# Side-chain swaps in an antibody Fv against an EAD1-containing protein

The target was a bacterial effector-associated domain EAD1-containing protein: MRRIAELGAELAPDELDFIWERAGGKHQQLPTGGTPSSRWQDAARLAHQGTLKNGLPALIRELKAERPHNKDLNELEQLITPHLRN

The starting Fv, with VH and VL each numbered sequentially: VH: EVQLVESGGGLVKPGGSLRLSCAASGFTFSDNDMNWVRQAPGKGLEWVGRIRKKSNGYPTDYAAPVKGRFTISRDDSKNTLYLQMNSLKSEDTAVYYCTTKIHDDESDTVYYYWGQGTLVTVSS VL: QSVLTQPPSVSGAPGQRVTISCTGSSSNIVAGYNVYWYQQLPGTAPKLIIYGNDKRASGVPDRFSASKSGPSASLAITGLQAEDEADYYCQSYGYIGGFGEVFGTGTKVTVL

All structures were generated by computer, and the effects on binding were predicted from those modelled interfaces rather than measured.

## VL G32->Y

Predicted affinity fell with VL G32->Y in CDR-L1. The glycine had formed a backbone-to-backbone hydrogen bond with target G34. Tyrosine lost that bond and lay against target T32, G33 and R39 instead. Nearby, VL Y33 came off target R39, and VL Y95 and F99 lost a hydrogen bond and packing, respectively, with target D17. The added ring seemed to disrupt more than it contributed, and the starting design remained the running best.

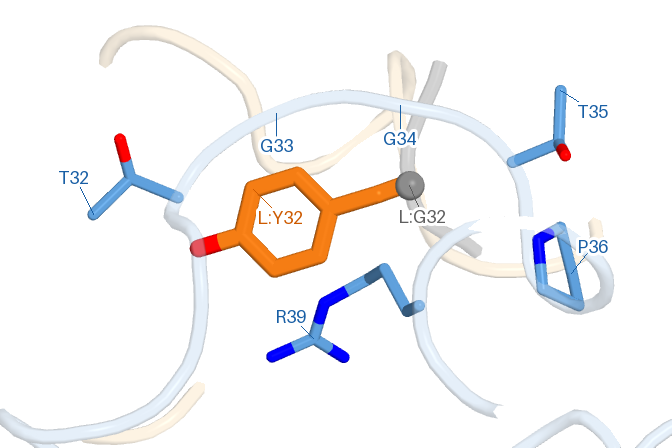
VL G32->Y beside target T32 to P36 and R39, with the old side chain in gray, the new one in orange and target residues in blue. These views use one predicted model apiece and draw its polar contacts as dashes; the description keeps to bonds found in a majority of the models.

## VL Y33->S

The CDR-L1 swap VL Y33->S left the modelled interaction about as strong as before and was not kept. Tyrosine had hydrogen-bonded to target D17 and rested against D17 and R39, whereas serine only grazed target D14. VL Y95 also moved its hydrogen bond from target D17 to E21. The contacts did not explain why losing the ring cost so little.

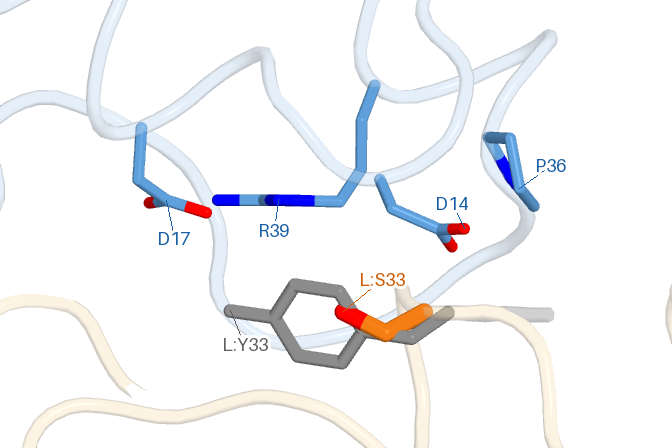
VL Y33->S with target D14, D17, P36 and R39.

## VL Y36->T

With VL Y36->T, also in CDR-L1, predicted affinity rose, and this mutant became the running best. The tyrosine had touched target D14 and hydrogen-bonded to it, while threonine made no consistent target contact. Elsewhere, VH K53 was no longer close to the similarly charged target R67, and VH H103 lost its packing with target L11. Reduced repulsion or less crowding around target D14 may have helped, but no new contact accounted for the gain.

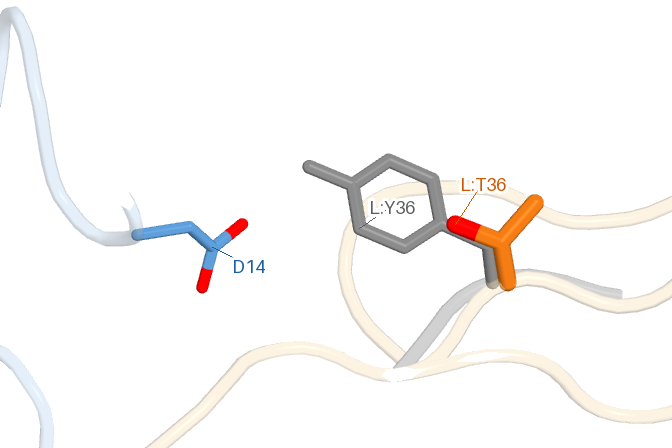
VL Y36->T with target D14.

## VH R52->Y

The modelled interaction got much weaker when VH R52->Y was made in CDR-H2 of the running best, which now carried VL T36. Arginine had lain against target F18, a pairing that suits a flat, positively charged group and an aromatic ring. The mutant could not be placed reliably on the target, so the tyrosine's contacts were unknown. The swap was dropped.

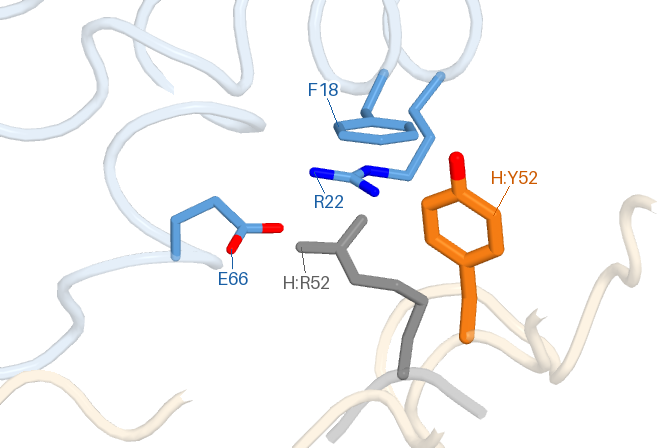
VH R52->Y near target F18, R22 and E66.

## VH D105->Q

VH D105->Q in CDR-H3 lowered predicted affinity sharply and was discarded. The aspartate had formed a salt bridge with target R67, which neutral glutamine cannot reproduce. Losing the charge was a plausible cause, although the mutant's position on the target was too uncertain to confirm it.

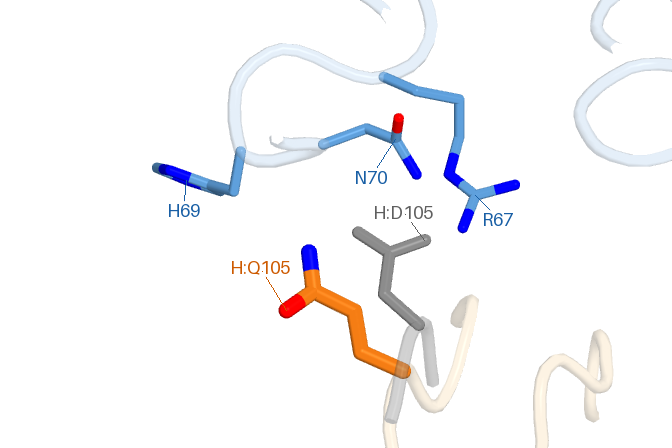
VH D105->Q laid onto the earlier design's pose, with target R67, H69 and N70.

## VH R52->F

A weaker modelled interaction followed VH R52->F, so arginine stayed. Phenylalanine preserved the contact with target F18 and also reached R22. VH N56 exchanged its backbone hydrogen bond to target R22 for simple packing, and VH D105 gained packing with target R67. The extra touching surface apparently did not make up for the lost charge and hydrogen bond.

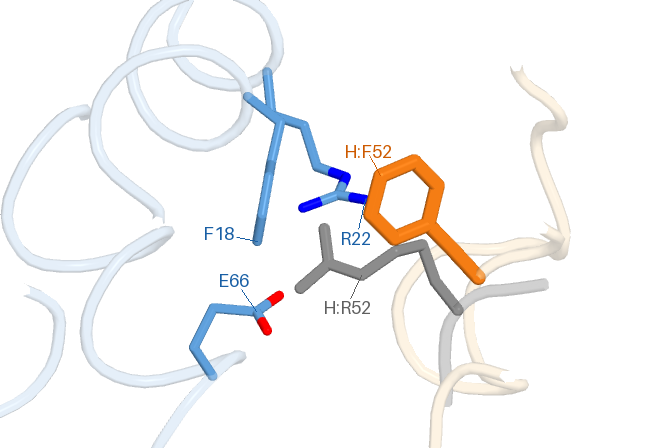
VH R52->F near target F18, R22 and E66.

## VL Y95->W

Predicted affinity hardly moved with VL Y95->W in CDR-L3. In the running best, tyrosine sat against target D17 and H27 and hydrogen-bonded to H27. Tryptophan covered the same residues, extended to target E21 and hydrogen-bonded to D17 instead. This looked like an even trade, and the tyrosine was retained.

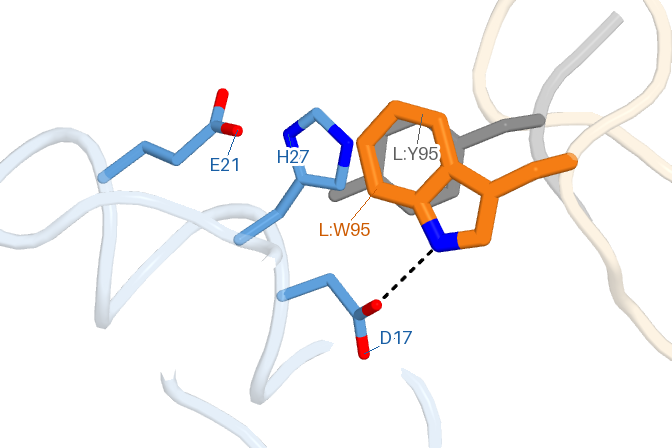
VL Y95->W with target D17, E21 and H27.

## VH R52->M

The VH R52->M mutant showed a large fall in predicted affinity and was set aside. Methionine touched target F18 as arginine had, but neighbouring VH K53 lost its packing with target E66 and its hydrogen bond to that residue's backbone. VH D31 also lost a hydrogen bond to target H69. A new hydrogen bond from VH N56 to target E66 and packing of VH D105 against target R67 did not compensate. Covering F18 with a nonpolar chain seemed insufficient to support the surrounding polar contacts.

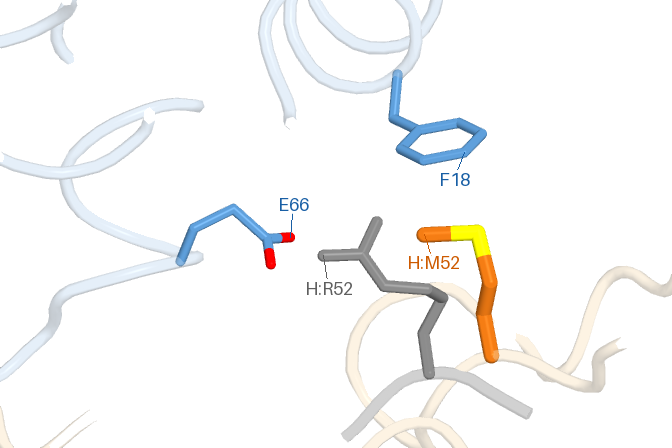
VH R52->M with target F18 and E66.

## VL Y33->G

Removing the side chain with VL Y33->G made the modelled interaction far weaker. In the running best, the ring lay against target D14, D17 and R39, with a hydrogen bond to D17. Glycine held no lasting contact, and the Fv shifted on the target. The backbone hydrogen bond of VL G32 moved from target G34 to T32, and VL N34 gained a hydrogen bond to target D14. The tyrosine, which probably helped seat CDR-L1, was kept.

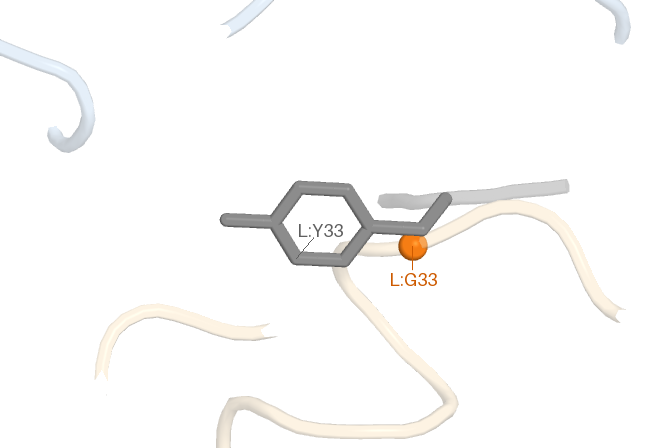
VL Y33->G with the old binder laid onto the new pose and no target residue near enough to draw.

## VL Y33->Q

VL Y33->Q reduced predicted affinity and was not carried forward. Glutamine kept the hydrogen bond to target D17 but lost the ring's packing against target D14, D17 and R39. VL G32 again switched its backbone partner from target G34 to T32. This suggested that the hydrogen bond alone could not stand in for tyrosine in this design.

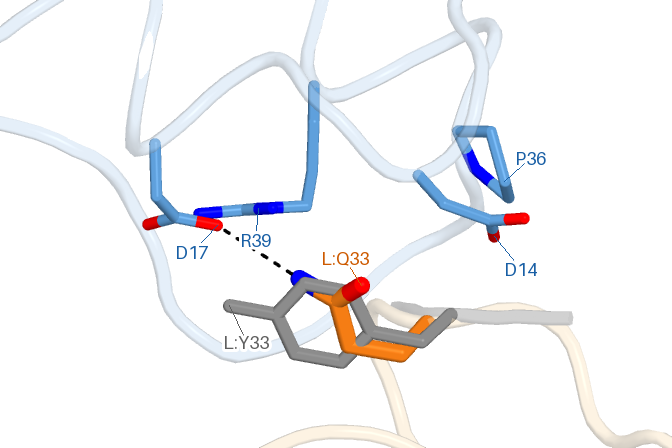
VL Y33->Q beside target D14, D17, P36 and R39.

## VL Y93->L

Predicted affinity dropped steeply with VL Y93->L in CDR-L3, leaving the running best unchanged. Tyrosine had rested against target D14. A branched, wholly nonpolar leucine may be a poor neighbour for that carboxylate, but no dependable arrangement of the complex emerged to show what it did.

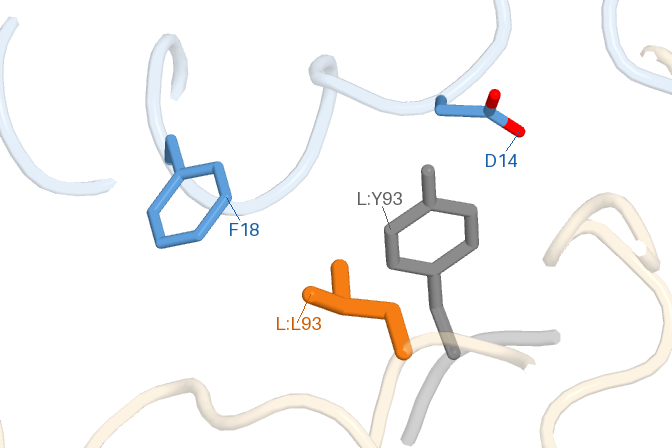
VL Y93->L with target D14 and F18.

## VL Y93->D

VL Y93->D weakened the modelled interaction greatly and was rejected. Aspartate still touched target D14, but placed a negative charge next to another. VL Y33 also lost its packing with target D17, as did VL Y95 with target H27. Repulsion on this acidic stretch of the target probably loosened the neighbouring VL contacts.

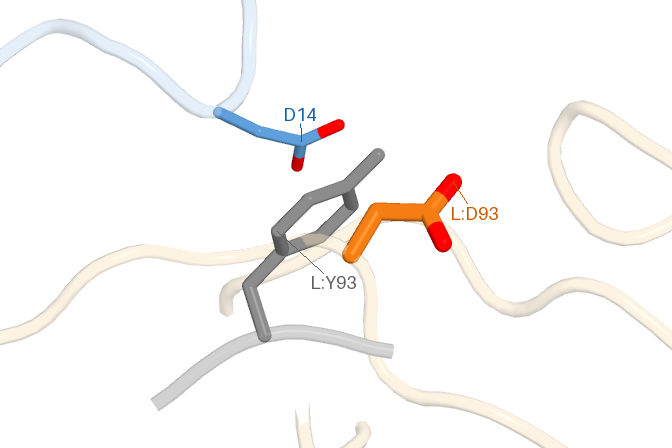
VL Y93->D and target D14, with the old binder laid onto the new pose.

## VL Y33->N

Predicted affinity went down with VL Y33->N, and tyrosine remained. Asparagine only brushed target R39, giving up the hydrogen bond to target D17 and the broad contact across D14, D17 and R39. Its short amide apparently could not span the surface that the ring had covered.

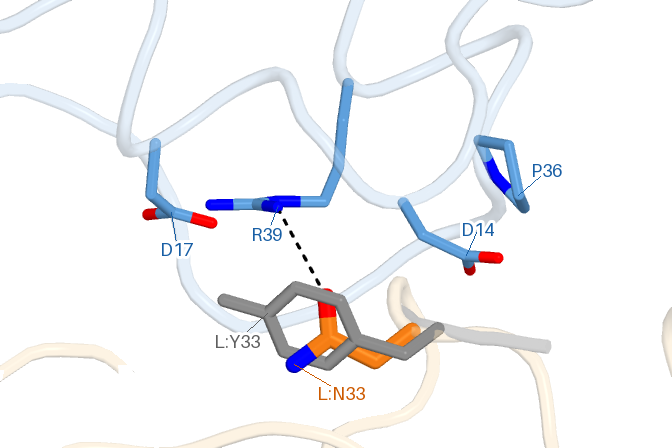
VL Y33->N beside target D14, D17, P36 and R39.

## VL Y95->Q

The modelled interaction was essentially unchanged by VL Y95->Q, which was not adopted. Glutamine made only a glancing contact with target H27, where tyrosine had hydrogen-bonded to H27 and touched both it and D17. Together with the tryptophan result, this suggested that the position contributed less than its contacts implied.

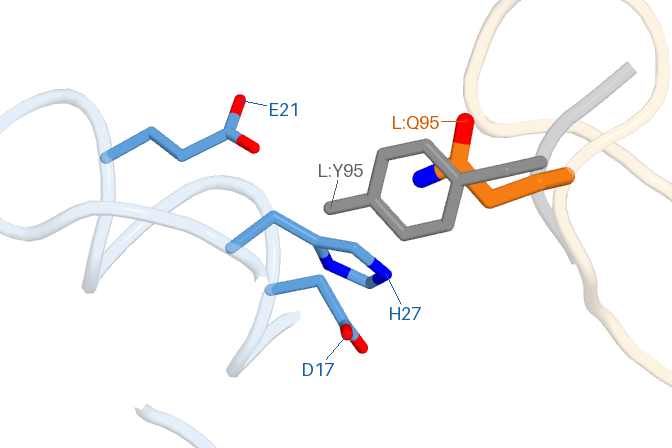
VL Y95->Q with target D17, E21 and H27.

## VH R52->I

A steep loss of predicted affinity came with VH R52->I, so the running best kept its arginine against target F18. The mutant's placement was too uncertain for its contacts to be read. Like tyrosine, phenylalanine and methionine, isoleucine lacks a positive charge, which may have mattered so near target E66.

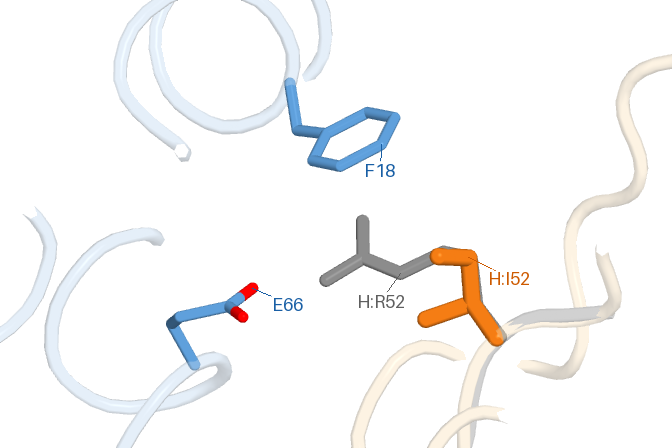
VH R52->I laid onto the earlier design's pose, with target F18 and E66.

## VH D33->F

In CDR-H1, VH D33->F made the modelled interaction much weaker and was dropped. The aspartate had sat close to target E66, a seemingly unfavorable pairing of negative charges. Phenylalanine removed that pairing but found no stable target contact, and VH D31 lost its hydrogen bond to target H69. The aspartate may have helped organize the VH loops, or the ring may have been too bulky; the contacts did not settle which.

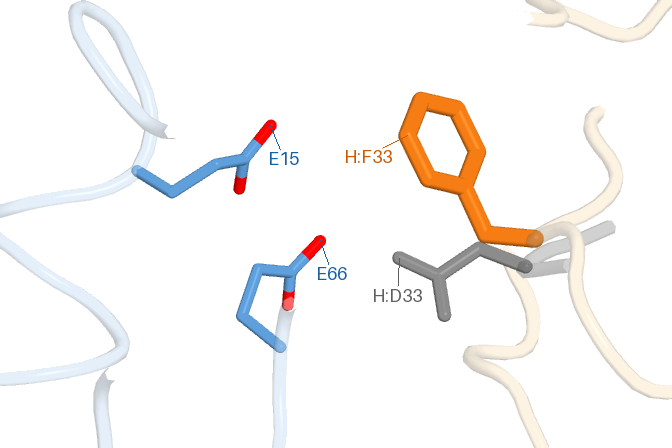
VH D33->F near target E15 and E66.

## VH N56->K

Predicted affinity declined with VH N56->K in CDR-H2, and asparagine was retained. Lysine preserved the backbone hydrogen bond to target R22, added packing against target F18 and E66, and formed a salt bridge with E66. However, VH K53 lost its own salt bridge to that glutamate, and VH D31 lost its hydrogen bond to target H69. The new lysine appeared to compete for a partner that was already engaged.

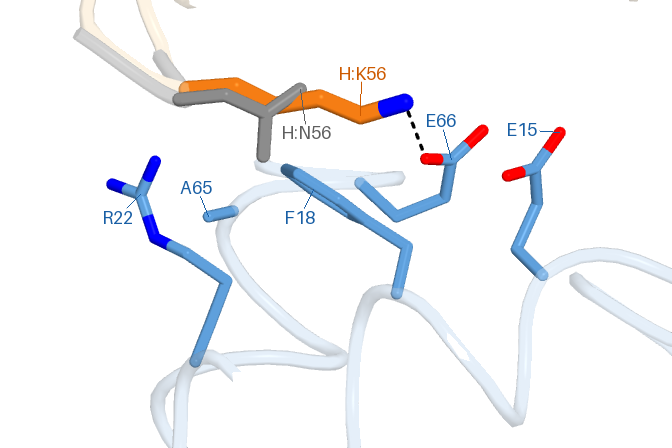
VH N56->K among target E15, F18, R22, A65 and E66.

## VH D108->N

The modelled interaction got stronger with VH D108->N in CDR-H3, making this mutant the running best. Aspartate had been close to the negatively charged target E10. Asparagine, similar in size but neutral, hydrogen-bonded to the E10 backbone and lay against target L11. Turning a repulsion into a hydrogen bond probably explained the gain.

Other contacts adjusted too. VH D105 exchanged its salt bridge with target R67 for packing and gained a hydrogen bond to the backbone of target H69, while VL G32 lost its backbone bond to target G34. Neither lost contact therefore seemed indispensable.

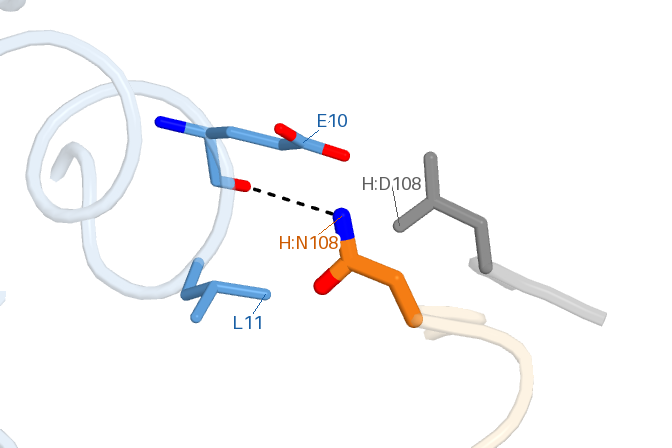
VH D108->N with target E10 and L11.

## VL Y36->T with VH D108->N

The best design overall carried VL Y36->T and VH D108->N. Its predicted affinity was far higher than that of the starting Fv, and its interface was modelled with moderate confidence.

Its sequence was: VH: EVQLVESGGGLVKPGGSLRLSCAASGFTFSDNDMNWVRQAPGKGLEWVGRIRKKSNGYPTDYAAPVKGRFTISRDDSKNTLYLQMNSLKSEDTAVYYCTTKIHDDESNTVYYYWGQGTLVTVSS VL: QSVLTQPPSVSGAPGQRVTISCTGSSSNIVAGYNVTWYQQLPGTAPKLIIYGNDKRASGVPDRFSASKSGPSASLAITGLQAEDEADYYCQSYGYIGGFGEVFGTGTKVTVL

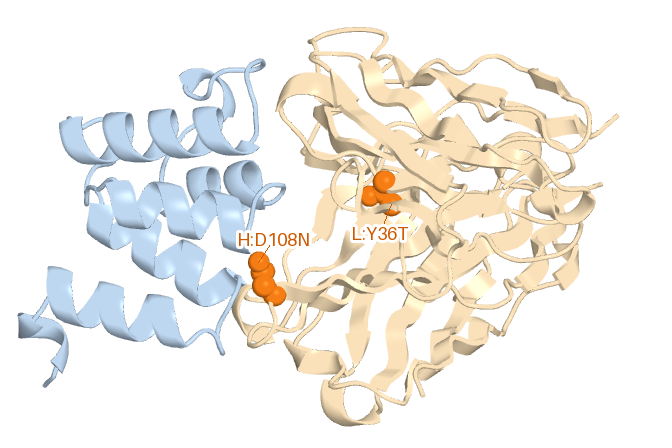
The whole final complex, with the target in pale blue, the Fv in pale orange and the side chains that differ from the start as orange spheres.

## What the predictions favored

On VH, the predictions favored positive side chains facing the target's acidic residues. In the final model, VH R52 and K53 paired with target E66, and the untested VH K101 paired with target D14 and E15. VH 52 did best as arginine, which also covered target F18. VH 108 preferred a neutral amide beside target E10, whereas VH 105 preferred aspartate to glutamine near target R67.

On VL, they favored tyrosine at 93 against target D14, glycine at 32 and threonine at 36. Tyrosine at VL 33, against target D17 and R39, beat every replacement tried once VL T36 was present, although serine had been tolerated in the starting design. VL 95 accepted both tryptophan and glutamine.

The predictions argued against an acid beside target D14, uncharged replacements for VH R52, bulky rings at VL 32 or VH 33, and another lysine competing for target E66. Removing a like-charge pairing paid off at VH 108, where the replacement kept the original shape and found a hydrogen bond, but not with phenylalanine at VH 33.